The target was the HPr family phosphocarrier protein from Halobellus.

Target sequence: MQPEQVASLPSNGGTTDPGGRRFTIASAELASEMATAEGSVVVHHETGLHARPASKFVQTASQFESEIQIRKDGEEANAKSSIAVISLGVGPGEEIQITAEGDDSEAAIERLVELVESDFELDS

Starting binder sequence: PPPLSEEEEEERMANITFEAIREGLYLAIENGEEVTREIIEKIVEKQKKRYPKEAEKADELRREFLQ

All the structures and binding effects described here were predicted by computation, and none was measured.

The first variant carried L25E, in the binder's first helix, and predicted binding was far weaker. L25 had only grazed the target's I83 and I86, and with glutamate there the binder could no longer be placed reliably. A charge beside these hydrophobic side chains probably gave up water without finding a partner. The starting design remained the current lead.

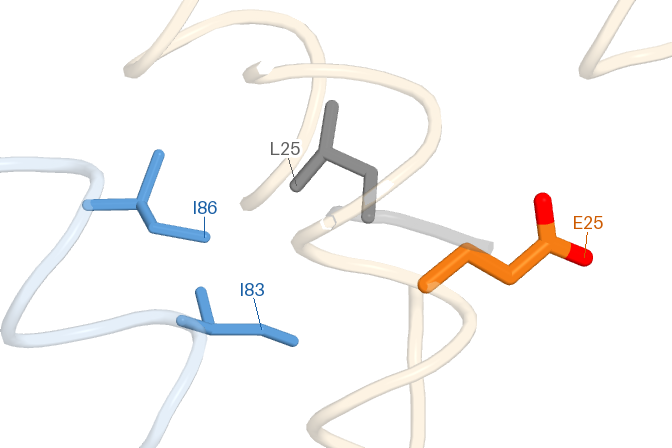
L25E beside the target's I83 and I86, with the old side chain in gray, the new one in orange and target residues in blue. In every panel, a dashed line is a polar contact in that particular model; a bond that most other predictions lack is treated as absent in the text.

E33I, in the loop after the first helix, was paired with K46S in the second helix, and the modelled interface deteriorated sharply. The binder's E33 had hydrogen-bonded to the target's S81 and to the backbone of S82 and I83, while K46 had formed a salt bridge with the target's E75 and lain against S87 and L88. Isoleucine cannot make such hydrogen bonds and serine is short and uncharged, so either swap could explain why no convincing complex emerged.

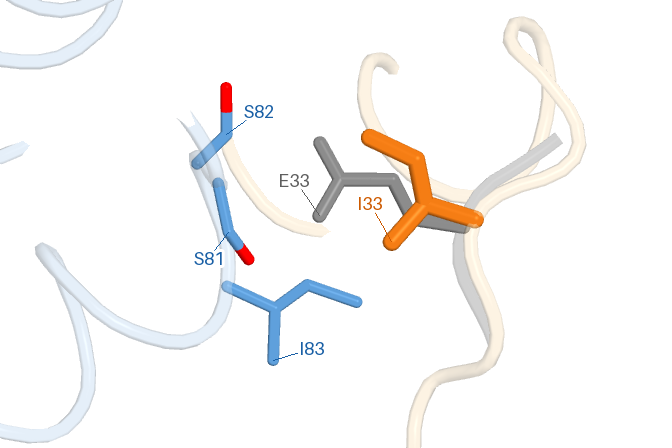
E33I near the target's S81, S82 and I83, with the variant laid onto the earlier design's pose.

With M13F, I21L and A28D together in the first helix, the modelled interaction got weaker. On the target, M13 had touched E46, I21 had met H50 and I86, and A28 had rested on I83. The new binding mode was uncertain. A charge against I83 was a plausible culprit, but the swaps were not separated.

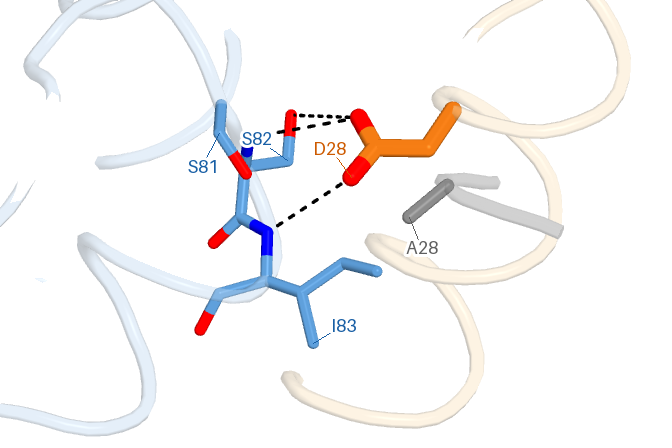
A28D with the target's S81, S82 and I83.

Combining I16V and A28V left predicted binding about the same, and the current lead stayed. V16 kept the contact with the target's E46 and added T47, while V28 reached S82 as well as I83. Elsewhere, the binder's A20 lost its backbone hydrogen bond to the target's A51, and K46 slipped off S87. Gains and losses may have cancelled.

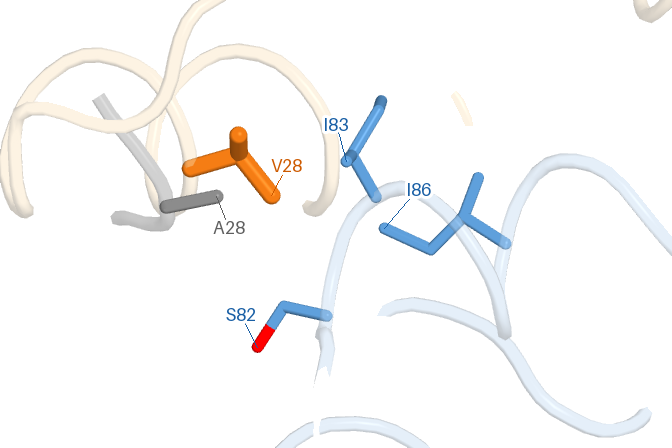
A28V with the target's S82, I83 and I86.

E33Y alone made the modelled interaction much weaker. The glutamate's hydrogen bonds to the target's S81–I83 had no clear replacement, since the variant found no dependable position. A carboxylate suits the exposed backbone NH groups at the start of a helix, such as the one S82 opens, and a bulky, neutral tyrosine was presumably a poor substitute.

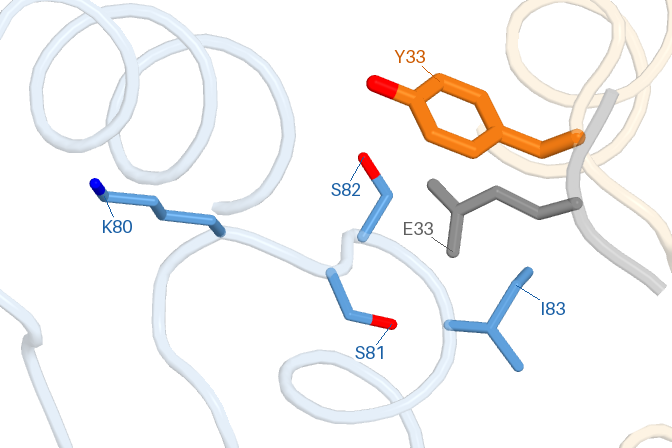
E33Y with the target's K80, S81, S82 and I83.

Predicted binding weakened with I43Y, in the second helix. I43 had fitted against the target's I86 and S87, whereas the tyrosine variant could not be docked with confidence. The ring may have been too large for the space between the proteins.

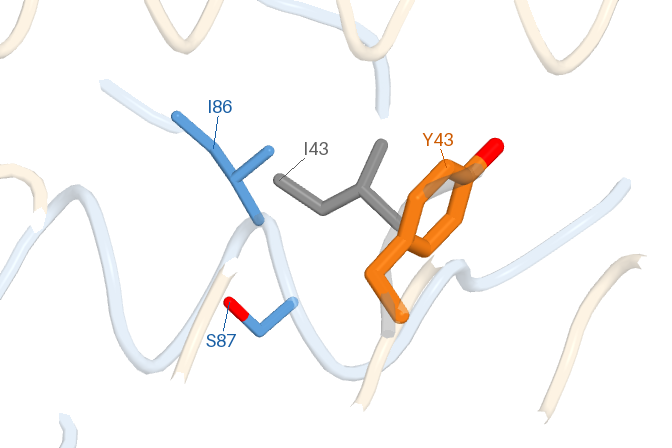
I43Y with the target's I86 and S87.

The next variant joined E33R to Q47N, in the second helix, and the modelled interface deteriorated severely. Its placement was unresolved. Q47 had only skimmed the target's H50 and G89, so suspicion fell mainly on the arginine, which put a positive hydrogen-bond donor where the target's backbone seemed to need an acceptor.

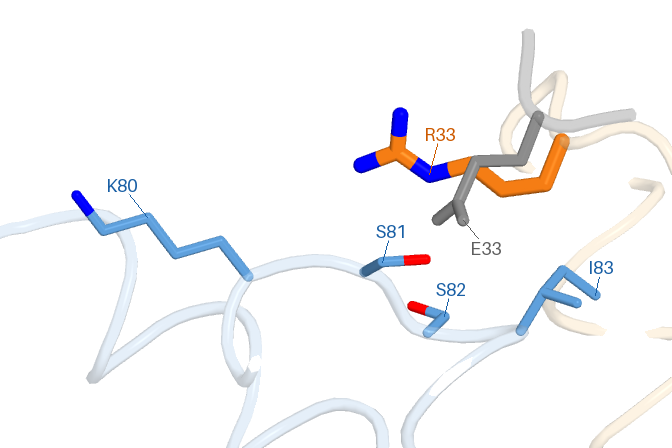
E33R with the target's K80, S81, S82 and I83.

L25W with Q47L gave a weaker modelled interaction. Both original residues had made only marginal contacts, L25 with the target's I83 and I86 and Q47 with H50 and G89, yet the variant had no well-defined binding mode. Tryptophan may have crowded the site, although the leucine could also have contributed.

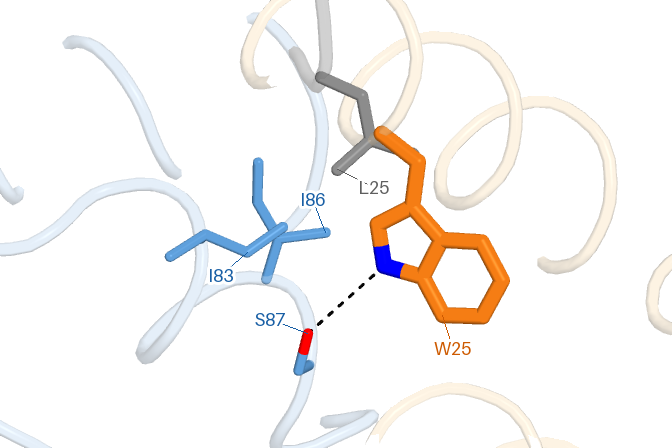
L25W with the target's I83, I86 and S87.

When T17I in the first helix accompanied E34W in the loop, the modelled interface improved, and this variant became the current lead. T17 had hardly reached the target's E46 and H50, but I17 packed against T47, H50 and P92, while the binder's A20 lost touch with H50. W34, like the glutamate before it, only brushed the target's I83. The added nonpolar packing at position 17 was the likelier cause, though it was not tested alone.

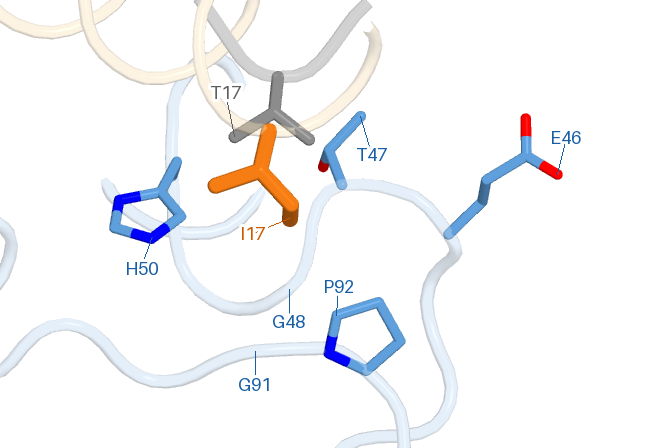
T17I with the target's E46, T47, G48, H50, G91 and P92.

Adding L25I, L27M and V35Y strengthened predicted binding, and all three were carried forward. In the first helix, I25 settled on the target's I83, which leucine had only grazed, and M27 extended a faint contact with A51 to R52 and S55. In the loop, Y35 lay against I83 as valine had. A closer hydrophobic fit around I83 may have helped, but no single swap could be credited.

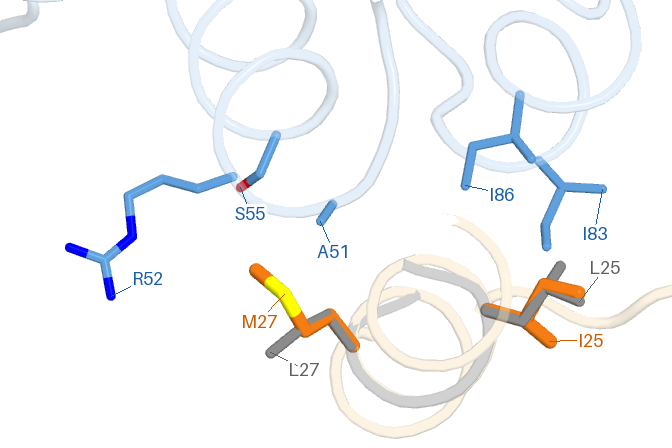
L25I and L27M with the target's A51, R52, S55, I83 and I86.

Q47N and R50Y, both in the second helix, made predicted binding far weaker. Q47 had merely brushed the target's G89, whereas R50 had formed a salt bridge with E94. Losing that charge pair could explain why the complex became uncertain, though a share for Q47N could not be excluded.

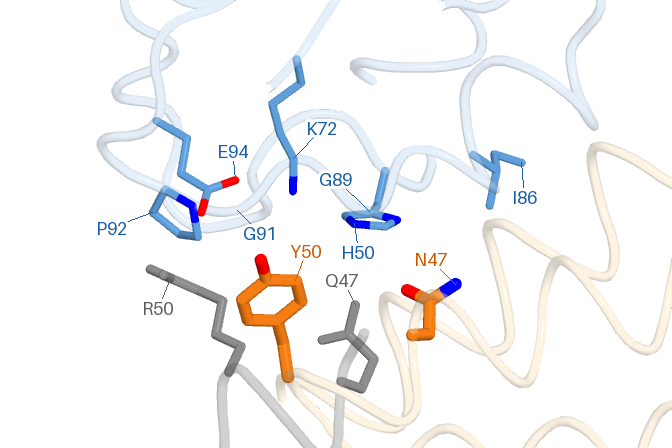
R50Y and Q47N with the target's H50, K72, I86, G89, G91, P92 and E94.

The modelled interaction got much weaker with I16V and A20V, and no reliable arrangement was found. I16 had lain on the target's E46 and T47, and A20 had sat against T47, its backbone hydrogen-bonded to A51. Since I16V had been tolerated in an earlier pairing, the likelier problem was a branched valine at position 20, where the backbones came close.

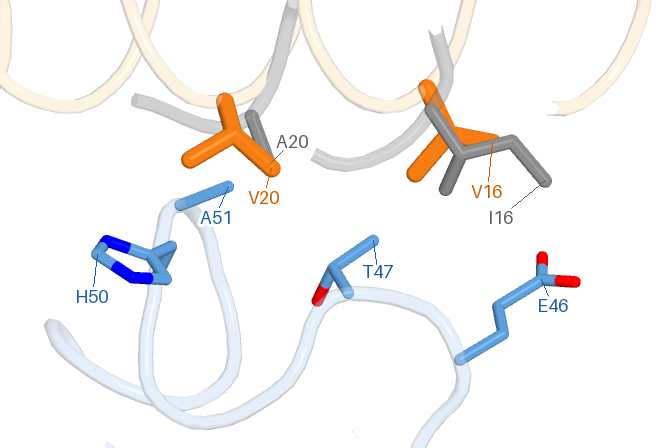
A20V and I16V with the target's E46, T47, H50 and A51.

R50K on its own made the modelled interaction stronger and gave the next current lead. Lysine kept the salt bridge to the target's E94 and added a hydrogen bond to the backbone of G89. That bond apparently outweighed a close approach to the like charge of the target's K72.

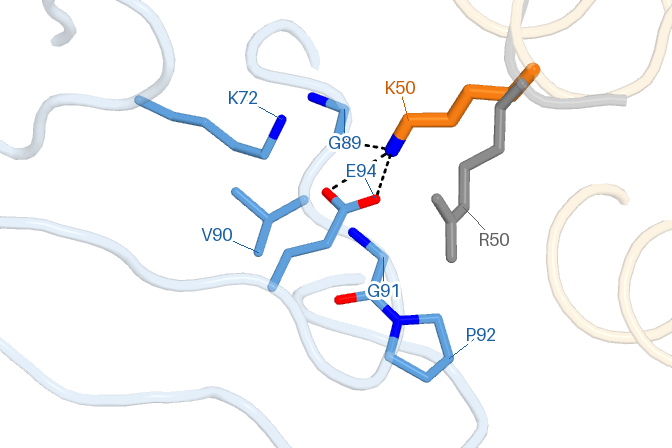
R50K with the target's K72, G89, V90, G91, P92 and E94.

With E23I in the first helix and E56Y in the third, the modelled interface improved, and both swaps were kept. I23 rested on the target's A51 as glutamate had, and the binder's M27 now packed there too. Position 56 had no lasting target contact before or after. A nonpolar neighbour probably suited A51 better than a charged one, but an indirect effect of Y56 remained possible.

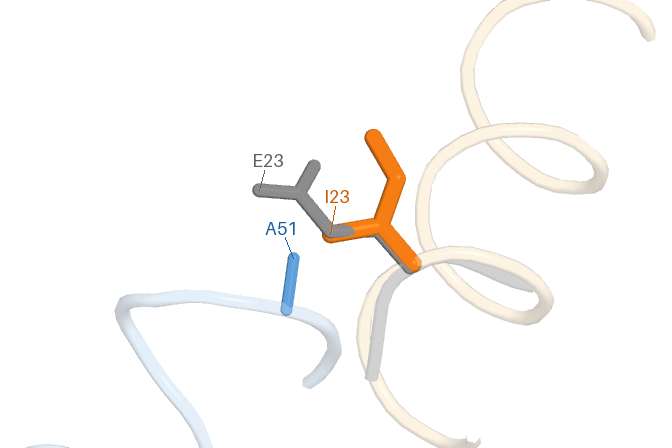
E23I with the target's A51.

Predicted binding became far weaker with G24Y, in the first helix. Glycine had barely met the target's A51 and I86, and the tyrosine variant took up no clear position. The absence of a side chain was probably what let this helix lie so close to the target.

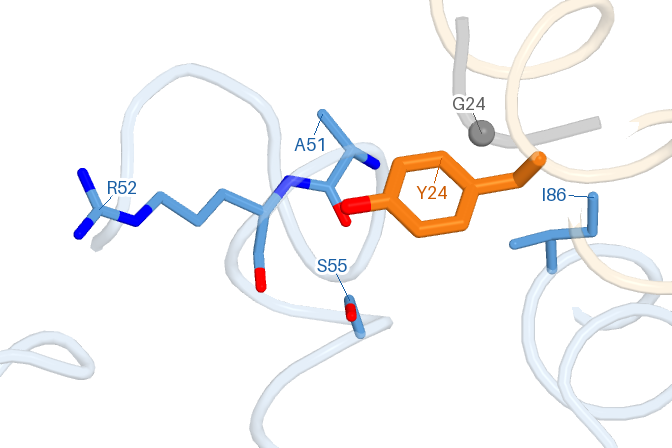
G24Y with the target's A51, R52, S55 and I86.

E33D weakened the modelled interaction. Aspartate still hydrogen-bonded to the backbone of the target's S82 and I83 and touched I83, but it lost glutamate's hydrogen bonds to the S81 and S82 side chains and its packing on both. The shared charge may explain why it did less harm than tyrosine, while the loss suggested that reach also mattered.

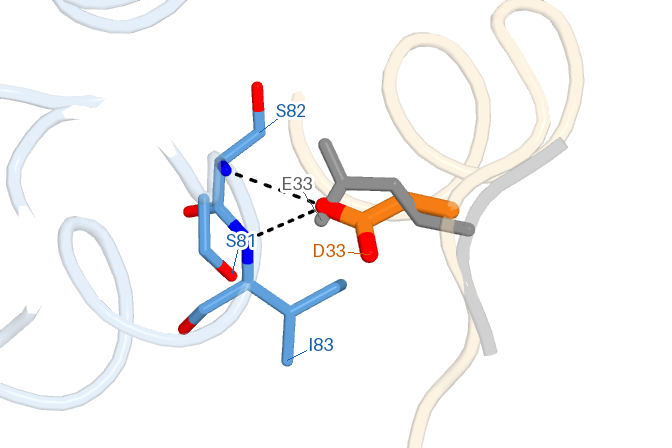
E33D with the target's S81, S82 and I83.

After K46N, predicted binding was weaker. Asparagine made a hydrogen bond to the backbone of the target's S87, but gave up lysine's salt bridge with E75 and its packing on S87 and L88. The binder's K50 also sat close to the target's K72 again. A short, neutral side chain seemed unable to replace both the charge and the long nonpolar stem of lysine.

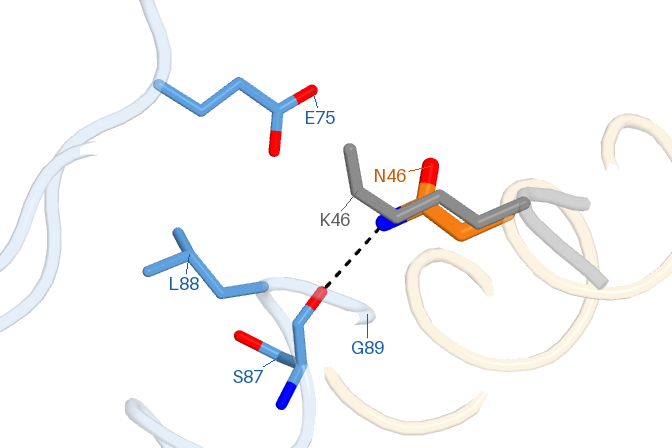
K46N with the target's E75, S87, L88 and G89.

The modelled interface deteriorated greatly with A20S and E33A, leaving the binding mode in doubt. A20 had touched the target's T47, and E33 had held S81–I83. Removing the carboxylate could account for the result, in keeping with the other variants at position 33, so the effect of serine remained unknown.

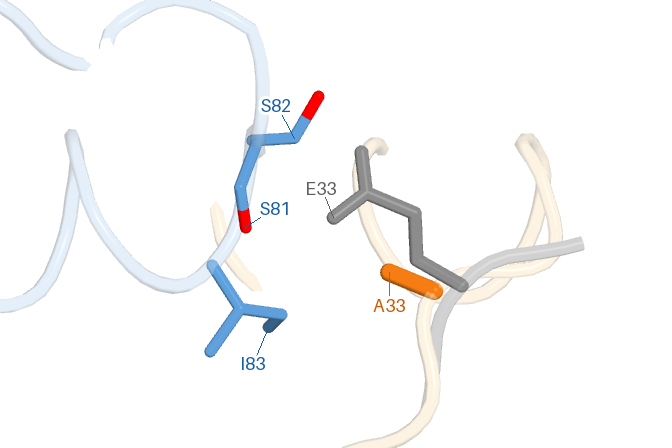
E33A with the target's S81, S82 and I83.

I16N, I23W and K46W together produced a much weaker modelled interaction. N16 barely reached the target's E46 and T47, and W23 no longer held A51. W46 traded the target's E75, S87 and L88 for packing on H50, G89 and G91 and a hydrogen bond to the G89 backbone. The binder's A20 regained H50, but M27 lost A51 and K50 lost its bond to G89. The new contacts apparently could not repay these scattered losses.

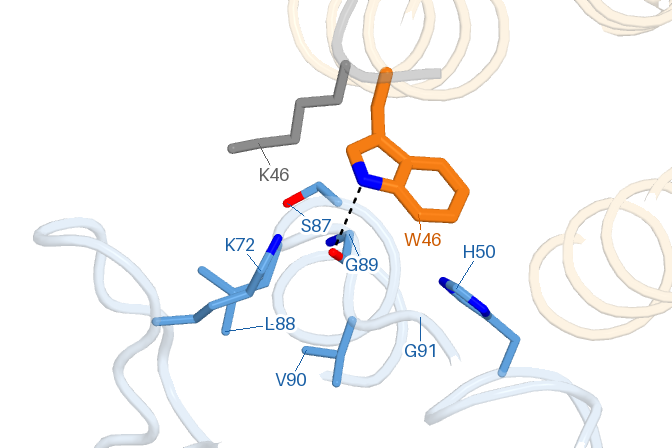
K46W with the target's H50, K72, S87, L88, G89, V90 and G91.

The best design carried T17I, E23I, L25I, L27M, E34W, V35Y, R50K and E56Y. Its interface was modelled with confidence, and its predicted binding was far stronger than that of the starting design.

Final binder sequence: PPPLSEEEEEERMANIIFEAIRIGIYMAIENGEWYTREIIEKIVEKQKKKYPKEAYKADELRREFLQ

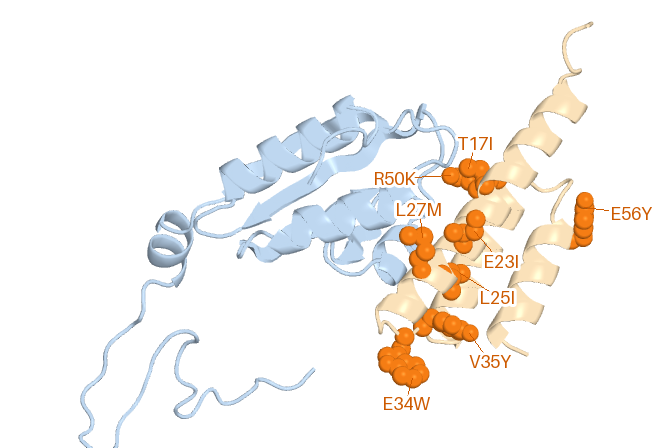
The final complex, with the target in pale blue, the binder in pale orange and the side chains that differ from the start as orange spheres.

For this target, the predictions favored a glutamate at binder position 33, hydrogen-bonded to the target's S81–I83; every variant that replaced it fared worse, even with aspartate. They favored nonpolar packing around the target's I83, supplied by the binder's I25, A28, Y35 and I39, with I43 on the nearby S87. Along the first helix, they favored hydrophobic side chains at positions 13, 16, 17, 21, 23 and 27, covering the target's E46, T47, H50, A51 and P92, and very small residues at 20 and 24. On the second helix, they favored lysines, with K42 and K46 facing the target's E75 and K50 bridging E94 and the G89 backbone. They argued against large rings at binder positions 24 and 43, a negative charge beside the target's I83 at position 25, and loss of the positive charge at 46. With less certainty, because other swaps came along, they also disfavored valine at 20, tryptophan at 23 or 25, aspartate at 28 and a neutral residue at 50.